Changing a minibinder against a YdhG-like protein, side chain by side chain

The binder covered a patch of loops, strands and helix on a YdhG-like domain-containing protein from Gammaproteobacteria. This surface mixed aromatic and methionine side chains with polar groups and several lysines. The 65-residue minibinder met it mainly through its first and third helices. Every structure and outcome described here was computed, and none was measured in a laboratory.

The target sequence, possibly one domain of a larger protein, was: MKPTIESYLASLADDRQPAMTKLRSAIVNNLPSGFEEIMENMPSYVVPLSLFPAGYHCTPNTPLPFISFASQKNFVALYHFGMYADQELKDWFVAEYPKHMKTKLDMGKSCVRFKKPDQIPFELIAELAARRTVDEWLACYQNVKPR

The starting binder was: DEQVLKMLERIFEIIESNRESYSDKEELIDDMMSTAKRLYKAYKKGDDDIIDEVMELYMEVKVQL

In silico complex, binder last:
């Protein structure tokens, strides 16, 4: 039986549950209309097939991902698919980060990493979640990915 | 355990499907494949703490390809 987002969050260690709950709230409360929250391995936000039937280009019948986040062994991970495809959005986030945080931005090949769960810039993440509509993400995706 | 295997199989499928689609990402794709093979060997040996690395590679593959 697949977990719900609620059961996923409830399964987390005590030091991770508050940060992950706040992260969900920052995203859900600020995402533009049209994105759908789902649970697949981790909390995820997608463009549903009803809005973009072509979906994710690598697998059939798969909604196009936009954001996911997870509690990993050593860090909280934020996967923003839009930011990795949209250079203007990435540049904005990198420039804004030091205005919110004294810690150095830890941005890898696929995600932003937060090693200390009490040092997550929830206000910046809320702003990030709001900065691309479904239509903007679709336009970017169709420009930069094959097929 | 079956979640790990399923993710590894998905990783291999995505890499193979897209190997020739990105002329500018050959080194990245080679790195992804090398990491996937290492994790698969670890999976076959029964190493118990690879789920996070497998999930991280799965998300990297989806984000980059």
């Amino acid at each position: 039986m697949k977990p719900t987002i609620e059961s996923y969050l409830a399964s987390l260690a005590d030091d991770r549950q508050p940060a992950m709950t706040k992260l969900r709230s920052a995203i859900v409360n600020n995402l533009p209309s049209g994105f759908e929250e789902i649970m697949e391995n981790m909390p995820s936000y997608v463009v549903p097939l009803s809005l973009f039937p072509a979906g994710y280009h690598c697998t059939p019948n798969t909604p196009l991902p936009f954001i996911s986040f997870a509690s990993q062994k050593n860090f909280v991970a934020l996967y923003h698919f839009g930011m990795y495809a949209d250079q203007e959005l990435k540049d904005w986030f990198v420039a804004e980060y030091p205005k919110h945080m004294k810690t150095k931005l830890d941005m890898g090949k696929s995600c932003v990493r937060f090693k200390k769960p009490d040092q997550i810039p929830f206000e910046l993440i809320a702003e990030l979640a709001a900065r691309r509509t479904v239509d903007e993400w679709l336009a970017c995706y169709q420009n930069v990915k094959p097929r | 355990d079956e979640q790990v295997l399923k993710m590894l199989e998905r990783i291999f499928e995505i890499i193979e499907s897209n190997r020739e689609s990105y002329s500018d990402k050959e080194e990245l794709i080679d790195d992804m494949m090398s990491t996937a093979k290492r994790l698969y060997k670890a999976y076959k040996k029964g190493d118990d703490d690879i789920i996070d690395e497998v999930m991280e590679l799965y998300m990297e593959v989806k984000v980059q390809l």

Each variant was built from and compared with the parent sequence, meaning the best design found up to that point. Some contacts shifted between models even where a residue was unchanged.

Introduced into the starting binder, I14N/M59Y was a predicted setback for binding. Binder I14, in the first helix, had rested against target C58, while binder M59, in the third, lay among target M42, Y79 and F81. The variant could not be placed reliably on the target. Asparagine gives up hydrophobic surface, and tyrosine is bulkier and stiffer than methionine, so either mutation could have spoiled the fit.

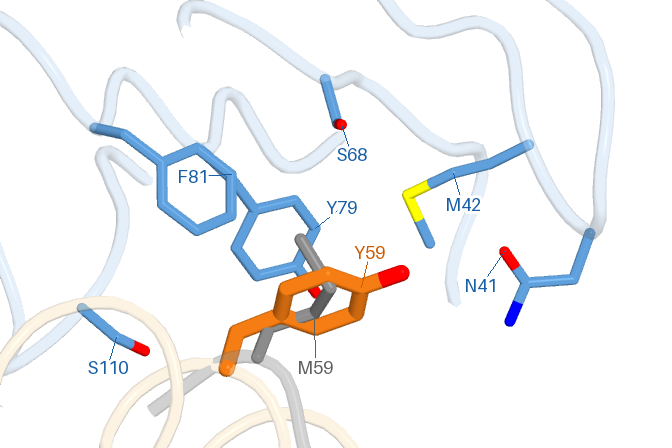
M59Y is shown near target M42, Y79 and F81, with the old side chain in gray, the new one in orange and target residues in blue. Each close-up shows one of several predicted models, with close polar atoms joined by dashes; some don't hold up in repeat predictions, and the text doesn't count them.

When M55K was made in the third helix, predicted binding went up. The methionine had leaned on target M42, whereas the lysine only grazed target N41 and Q72. Elsewhere, binder D52 gained a hydrogen bond from its backbone to target Q72, and binder E56 lost its salt bridge to target R113. Lysine may suit these polar neighbors, though the contacts did not clearly explain the gain. M55K entered the parent sequence.

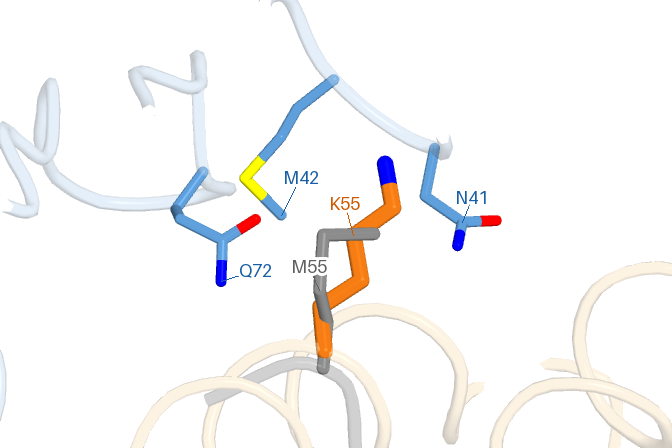
M55K is shown with target N41, M42 and Q72.

E56R was expected to come out far behind the parent sequence. This third-helix glutamate had only brushed target Q72 and F75, yet with arginine in its place the model found no dependable binding arrangement. Target K73, K109 and R113 made the region positively charged, so reversing the charge plausibly introduced repulsion. Even a residue with little direct contact can matter.

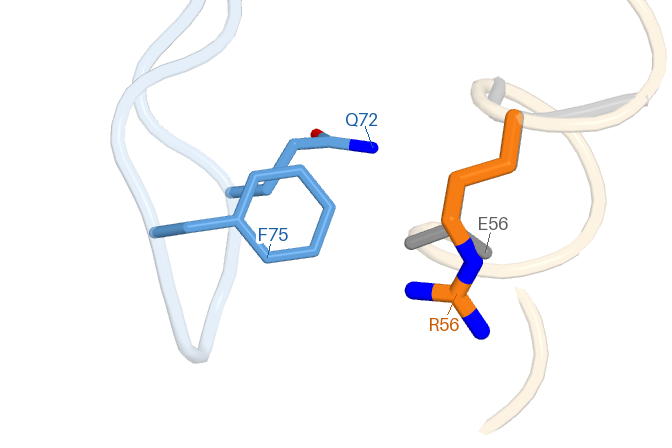
E56R, laid onto the parent's pose, is shown with target Q72 and F75.

S21R/D52F/E60L was a large setback for predicted binding. Binder S21, in the first helix, had lightly touched target P146. In the third helix, D52 had hydrogen-bonded with target Q72 and the backbone of target K73, and E60 had formed a salt bridge with target K109. The variant's position on the target was uncertain. Replacing two acids with hydrophobic residues beside lysines was a likely cause, although the new arginine could also have contributed.

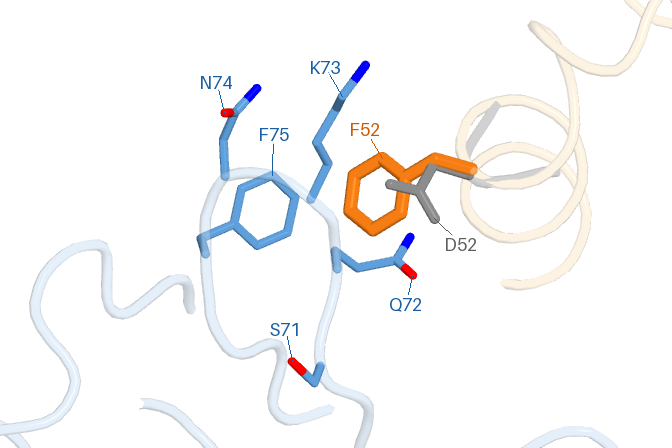
D52F, laid onto the parent's pose, is shown with target Q72, K73 and their neighbors.

With E13Y/E56K/Q64F, predicted binding fell sharply. Binder E13, in the first helix, had lain against target T59, binder E56 had sat near target Q72 and F75, and binder Q64, at the end of the third helix, had hydrogen-bonded to the backbone of target K109. No trustworthy complex emerged. A positive charge at binder position 56 again accompanied a loss, but the two new aromatic rings could not be cleared of blame.

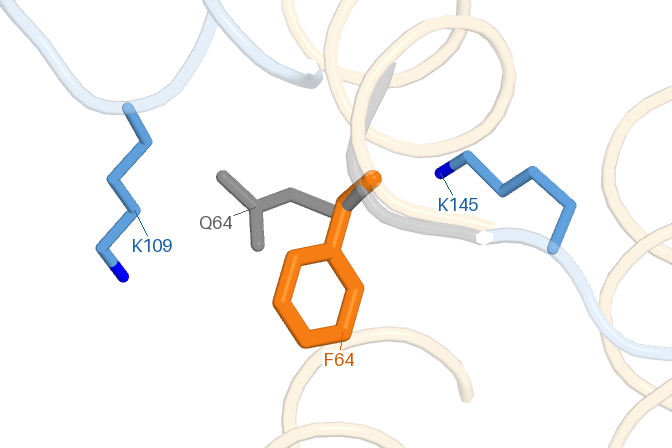
Q64F, laid onto the parent's pose, is shown with target K109 and K145.

E56F/Y58R was predicted to finish well behind the parent sequence. Both third-helix residues had made only glancing contacts, E56 with target Q72 and F75, and Y58 with target E40 and N41. Arginine might in principle pair with target E40, but the model could not settle on a bound structure. Losing the acid, adding a bulky ring or removing the tyrosine could each have been responsible.

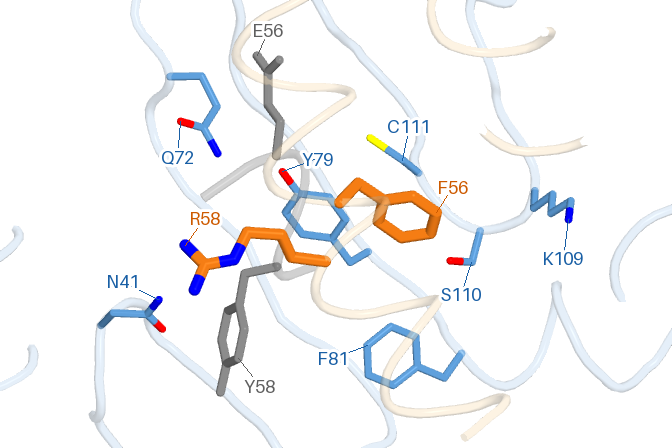
E56F/Y58R is shown with target residues including N41, Q72, Y79 and S110.

Introduced alone, K62N was a major blow to modelled binding. This lysine, late in the third helix, had rested on target F81, and the variant had no reliable placement. The long hydrocarbon stem of lysine can cover an aromatic ring while its charge stays in water. Asparagine was probably too short and polar to do the same, and it also favors helices less.

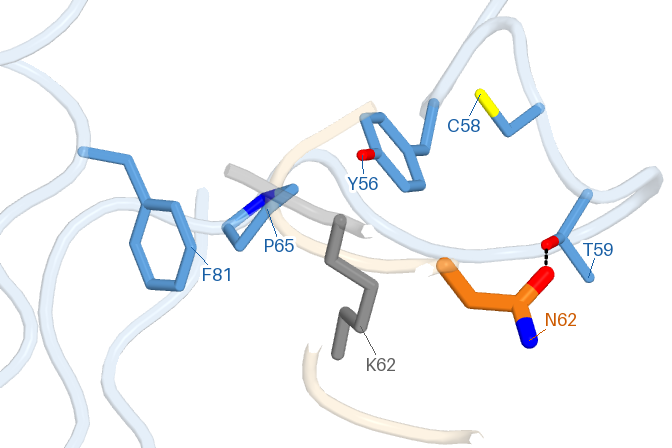
K62N is shown with target residues including Y56, P65 and F81.

Making V63I/L65M raised predicted binding. Binder V63 had nestled against target F81, Y84 and S110. Isoleucine kept these contacts and reached target Y79, though a backbone hydrogen bond to target K145 disappeared. At the binder's tip, M65 kept the backbone hydrogen bond that leucine had made to target H57. In the first helix, I14 traded target Y56 for T59, and N18 gained contact with target C58, including a hydrogen bond to its backbone. Isoleucine may have filled the aromatic site better, but neither mutation was tried alone. Both joined the parent sequence.

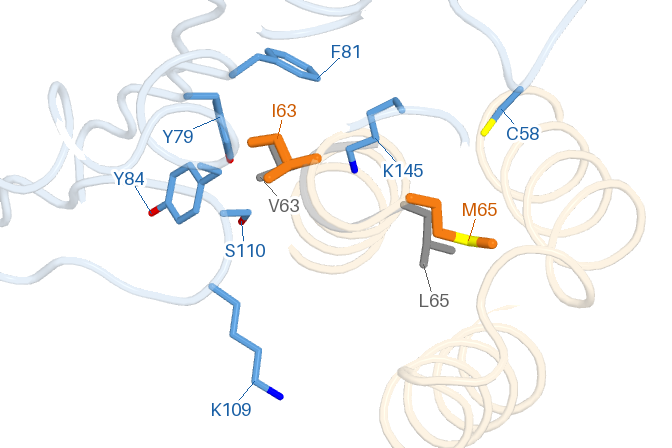
V63I/L65M is shown with target residues including C58, Y79, F81 and Y84.

Y58Q was expected to trail the parent sequence. In the parent's model, this third-helix tyrosine hydrogen-bonded to target E40. Glutamine bonded to target N41 instead, and binder K62 lost a salt bridge with E40. The tyrosine may have helped organize the interactions around that acid, which a bond to the neighboring residue did not replace.

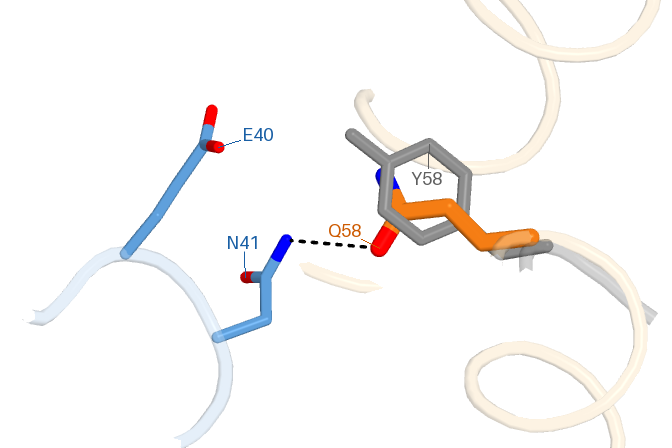
Y58Q is shown with target E40 and N41.

N18H/E56D/Q64Y was an improvement for predicted binding. Binder H18 preserved the asparagine's contacts with target C58. Where E56 had merely skimmed the surface, the shorter D56 kept the negative charge and hydrogen-bonded to target Y79 and S110. Binder Y64 retained the hydrogen bond to the backbone of target K109 and also lay against that lysine. These additions may have outweighed the contacts lost between binder I14, D52 and I63 and target T59, Q72 and Y79, respectively, though D52 still touched Q72. No mutation could be credited individually, and all three were carried forward.

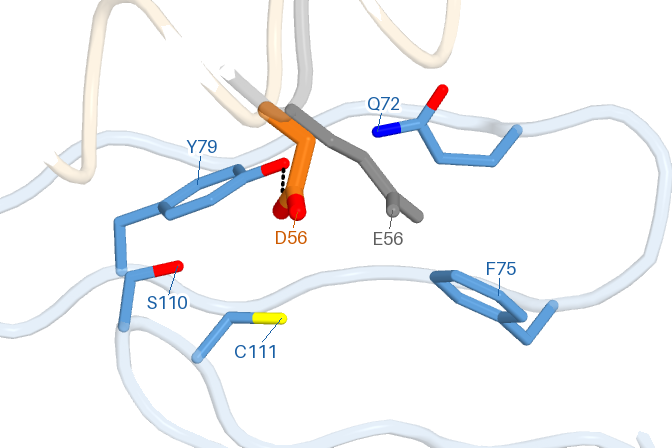
E56D is shown with target residues including Q72, Y79 and S110.

When D52Q/Y64F was made, modelled binding dropped steeply. Binder D52 had contacted target Q72 and the backbone of K73, and binder Y64 had engaged target K109. The model no longer placed the binder with any certainty. Both mutations looked mild, but one removed a negative charge beside a lysine and the other removed a hydroxyl able to form hydrogen bonds. Either loss might have mattered.

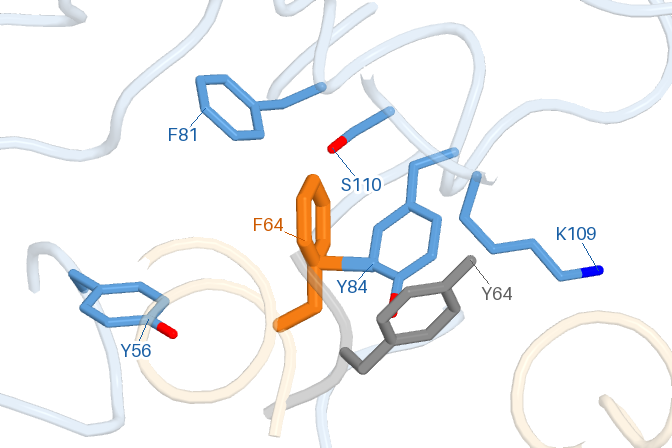
Y64F is shown with target residues including F81, Y84 and K109.

I63K was predicted to fall far short of the parent sequence. The isoleucine had fitted against target F81, Y84 and S110, and the lysine variant gave no credible complex. A charged group in this largely aromatic site would probably lose contact with water without finding a partner, and nearby target K109 may have added repulsion.

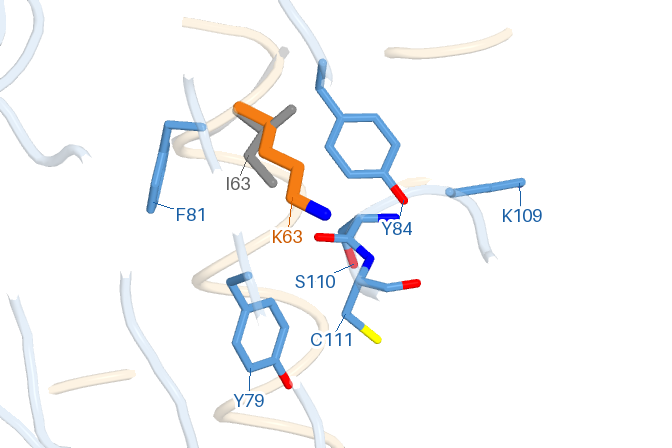
I63K, laid onto the parent's pose, is shown with target residues including F81, Y84, K109 and S110.

Y22A/K55E/K62R was a setback for predicted binding. Binder Y22, in the loop after the first helix, had hydrogen-bonded to target H57 and lain against P146. Alanine made no lasting contact, and binder S21 also left P146. Binder K55, which in the parent hydrogen-bonded to the backbone of target N41, gave way to a glutamate that bonded to target Q72, and both touched target M42. Binder R62 kept the lysine's contacts with target Y56 and F81, reached P65, and added a salt bridge to E40 and a backbone hydrogen bond to Y56. Binder D56 gained a salt bridge to target R113, but binder K25 came near the like charge of target K145. The losses and that repulsion may have outweighed the new bonds.

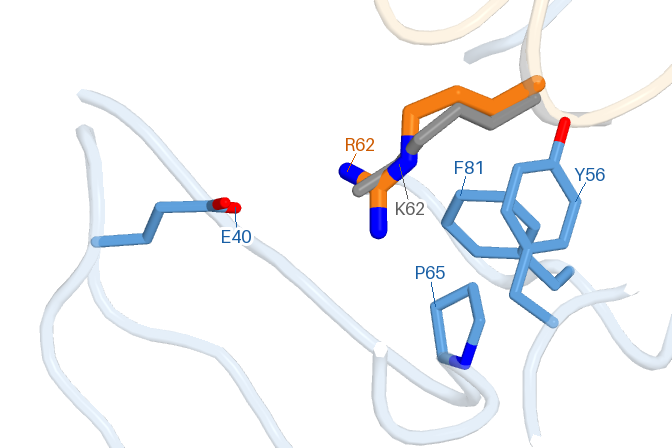
K62R is shown with target E40, Y56, P65 and F81.

With R10E/H18T/K55L, predicted binding went down markedly. Binder R10 and H18 had held the first helix against target T59 and C58, while binder K55 had engaged target N41 and M42. The bound arrangement became unreliable. Threonine has less reach than histidine, leucine cannot supply a side-chain hydrogen bond, and glutamate reverses the arginine's charge, so the cause remained unresolved.

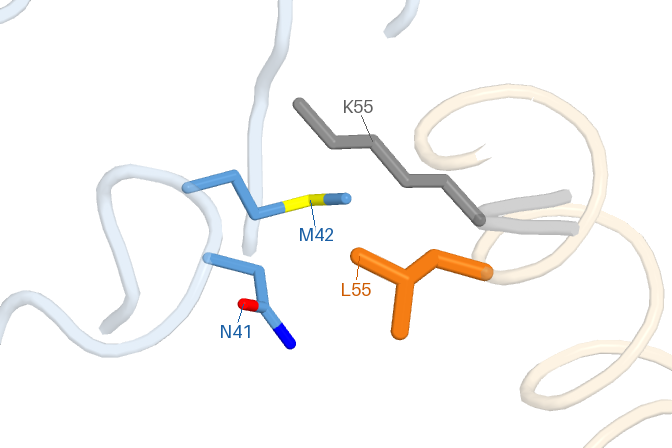
K55L is shown with target N41 and M42.

H18Y/D52L/K62V was expected to land far behind the parent sequence. It altered the binder residues touching target C58, target Q72 and K73, and target Y56 and F81, respectively, and no convincing complex resulted. Shortening binder position 62 echoed K62N, and removing the acid at 52 echoed earlier losses. The larger ring at 18 could also have played a part.

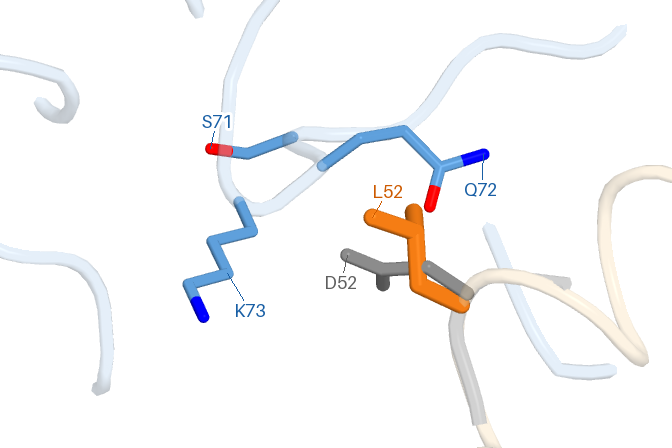
D52L, laid onto the parent's pose, is shown with target S71, Q72 and K73.

K6R/K55L/M65L was a severe setback for modelled binding. Binder K6, in the first helix, had made no persistent target contact, K55 had bonded to the backbone of target N41, and M65 had bonded through its own backbone to target H57. The variant could not be positioned with confidence. Because the other mutations were conservative, and leucine at 65 had been tolerated earlier, suspicion fell on K55L, although it was never tried alone.

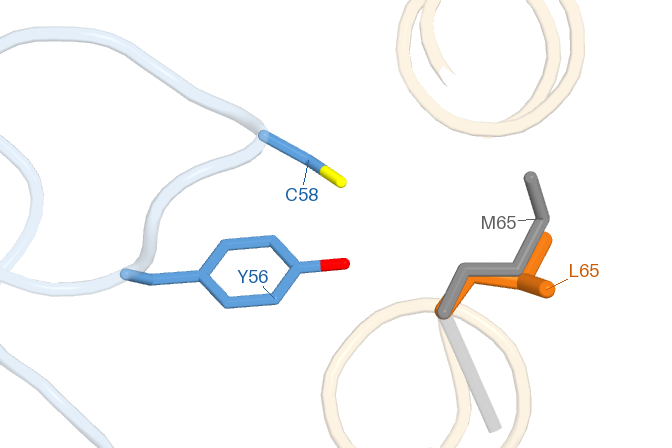
M65L, laid onto the parent's pose, is shown with target Y56 and C58.

When Q3E/R10S was made in the first helix, predicted binding stayed about the same. Binder Q3 had hydrogen-bonded to target N41, whereas glutamate simply lay against it. Serine at binder position 10 kept only a faint contact with target T59, but binder I14 regained contact there, perhaps compensating. The parent sequence was retained.

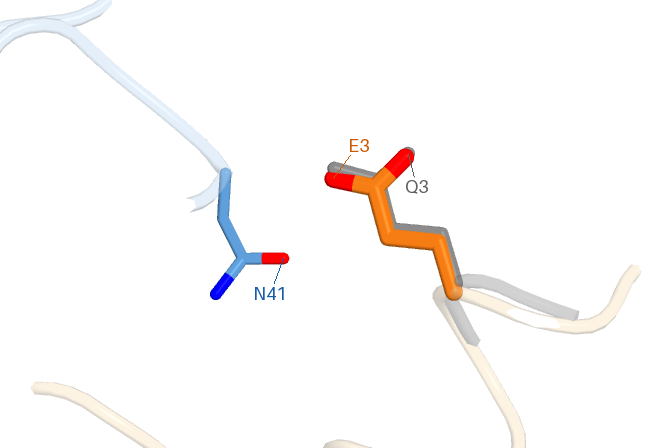
Q3E is shown with target N41.

The best design overall carried N18H/M55K/E56D/V63I/Q64Y/L65M. It was predicted to bind far better than the starting binder, and its interface was modelled with confidence.

Its sequence was: DEQVLKMLERIFEIIESHRESYSDKEELIDDMMSTAKRLYKAYKKGDDDIIDEVKDLYMEVKIYM

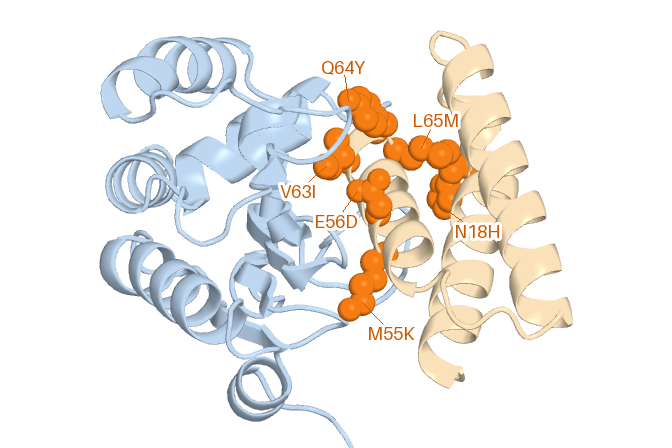
The final complex is shown with the target in pale blue, the binder in pale orange and the side chains that differ from the start as orange spheres.

The predictions favored a third helix that covered the target's aromatic patch. Hydrophobic M59 and I63 on the binder met target M42, Y79, F81 and Y84, while the long K62 lay across target Y56 and F81. Around that center, the favored design placed acids at binder positions 49 and 52 near target K73, an aspartate at 56 toward target Y79 and S110, lysine at 55 beside target N41, and tyrosines at 58 and 64 near target E40 and K109. Binder I14, H18, Y22 and M65 covered the target loop around H57 and C58, while binder positions 3 and 10 appeared more forgiving.

Single mutations gave the clearest predicted warnings: avoid arginine at binder position 56, lysine at 63, asparagine at 62 and glutamine at 58. Combined mutations also argued, less firmly, against removing the acid at 52, placing leucine at 55 or phenylalanine at 64, and trimming the tyrosine at 22.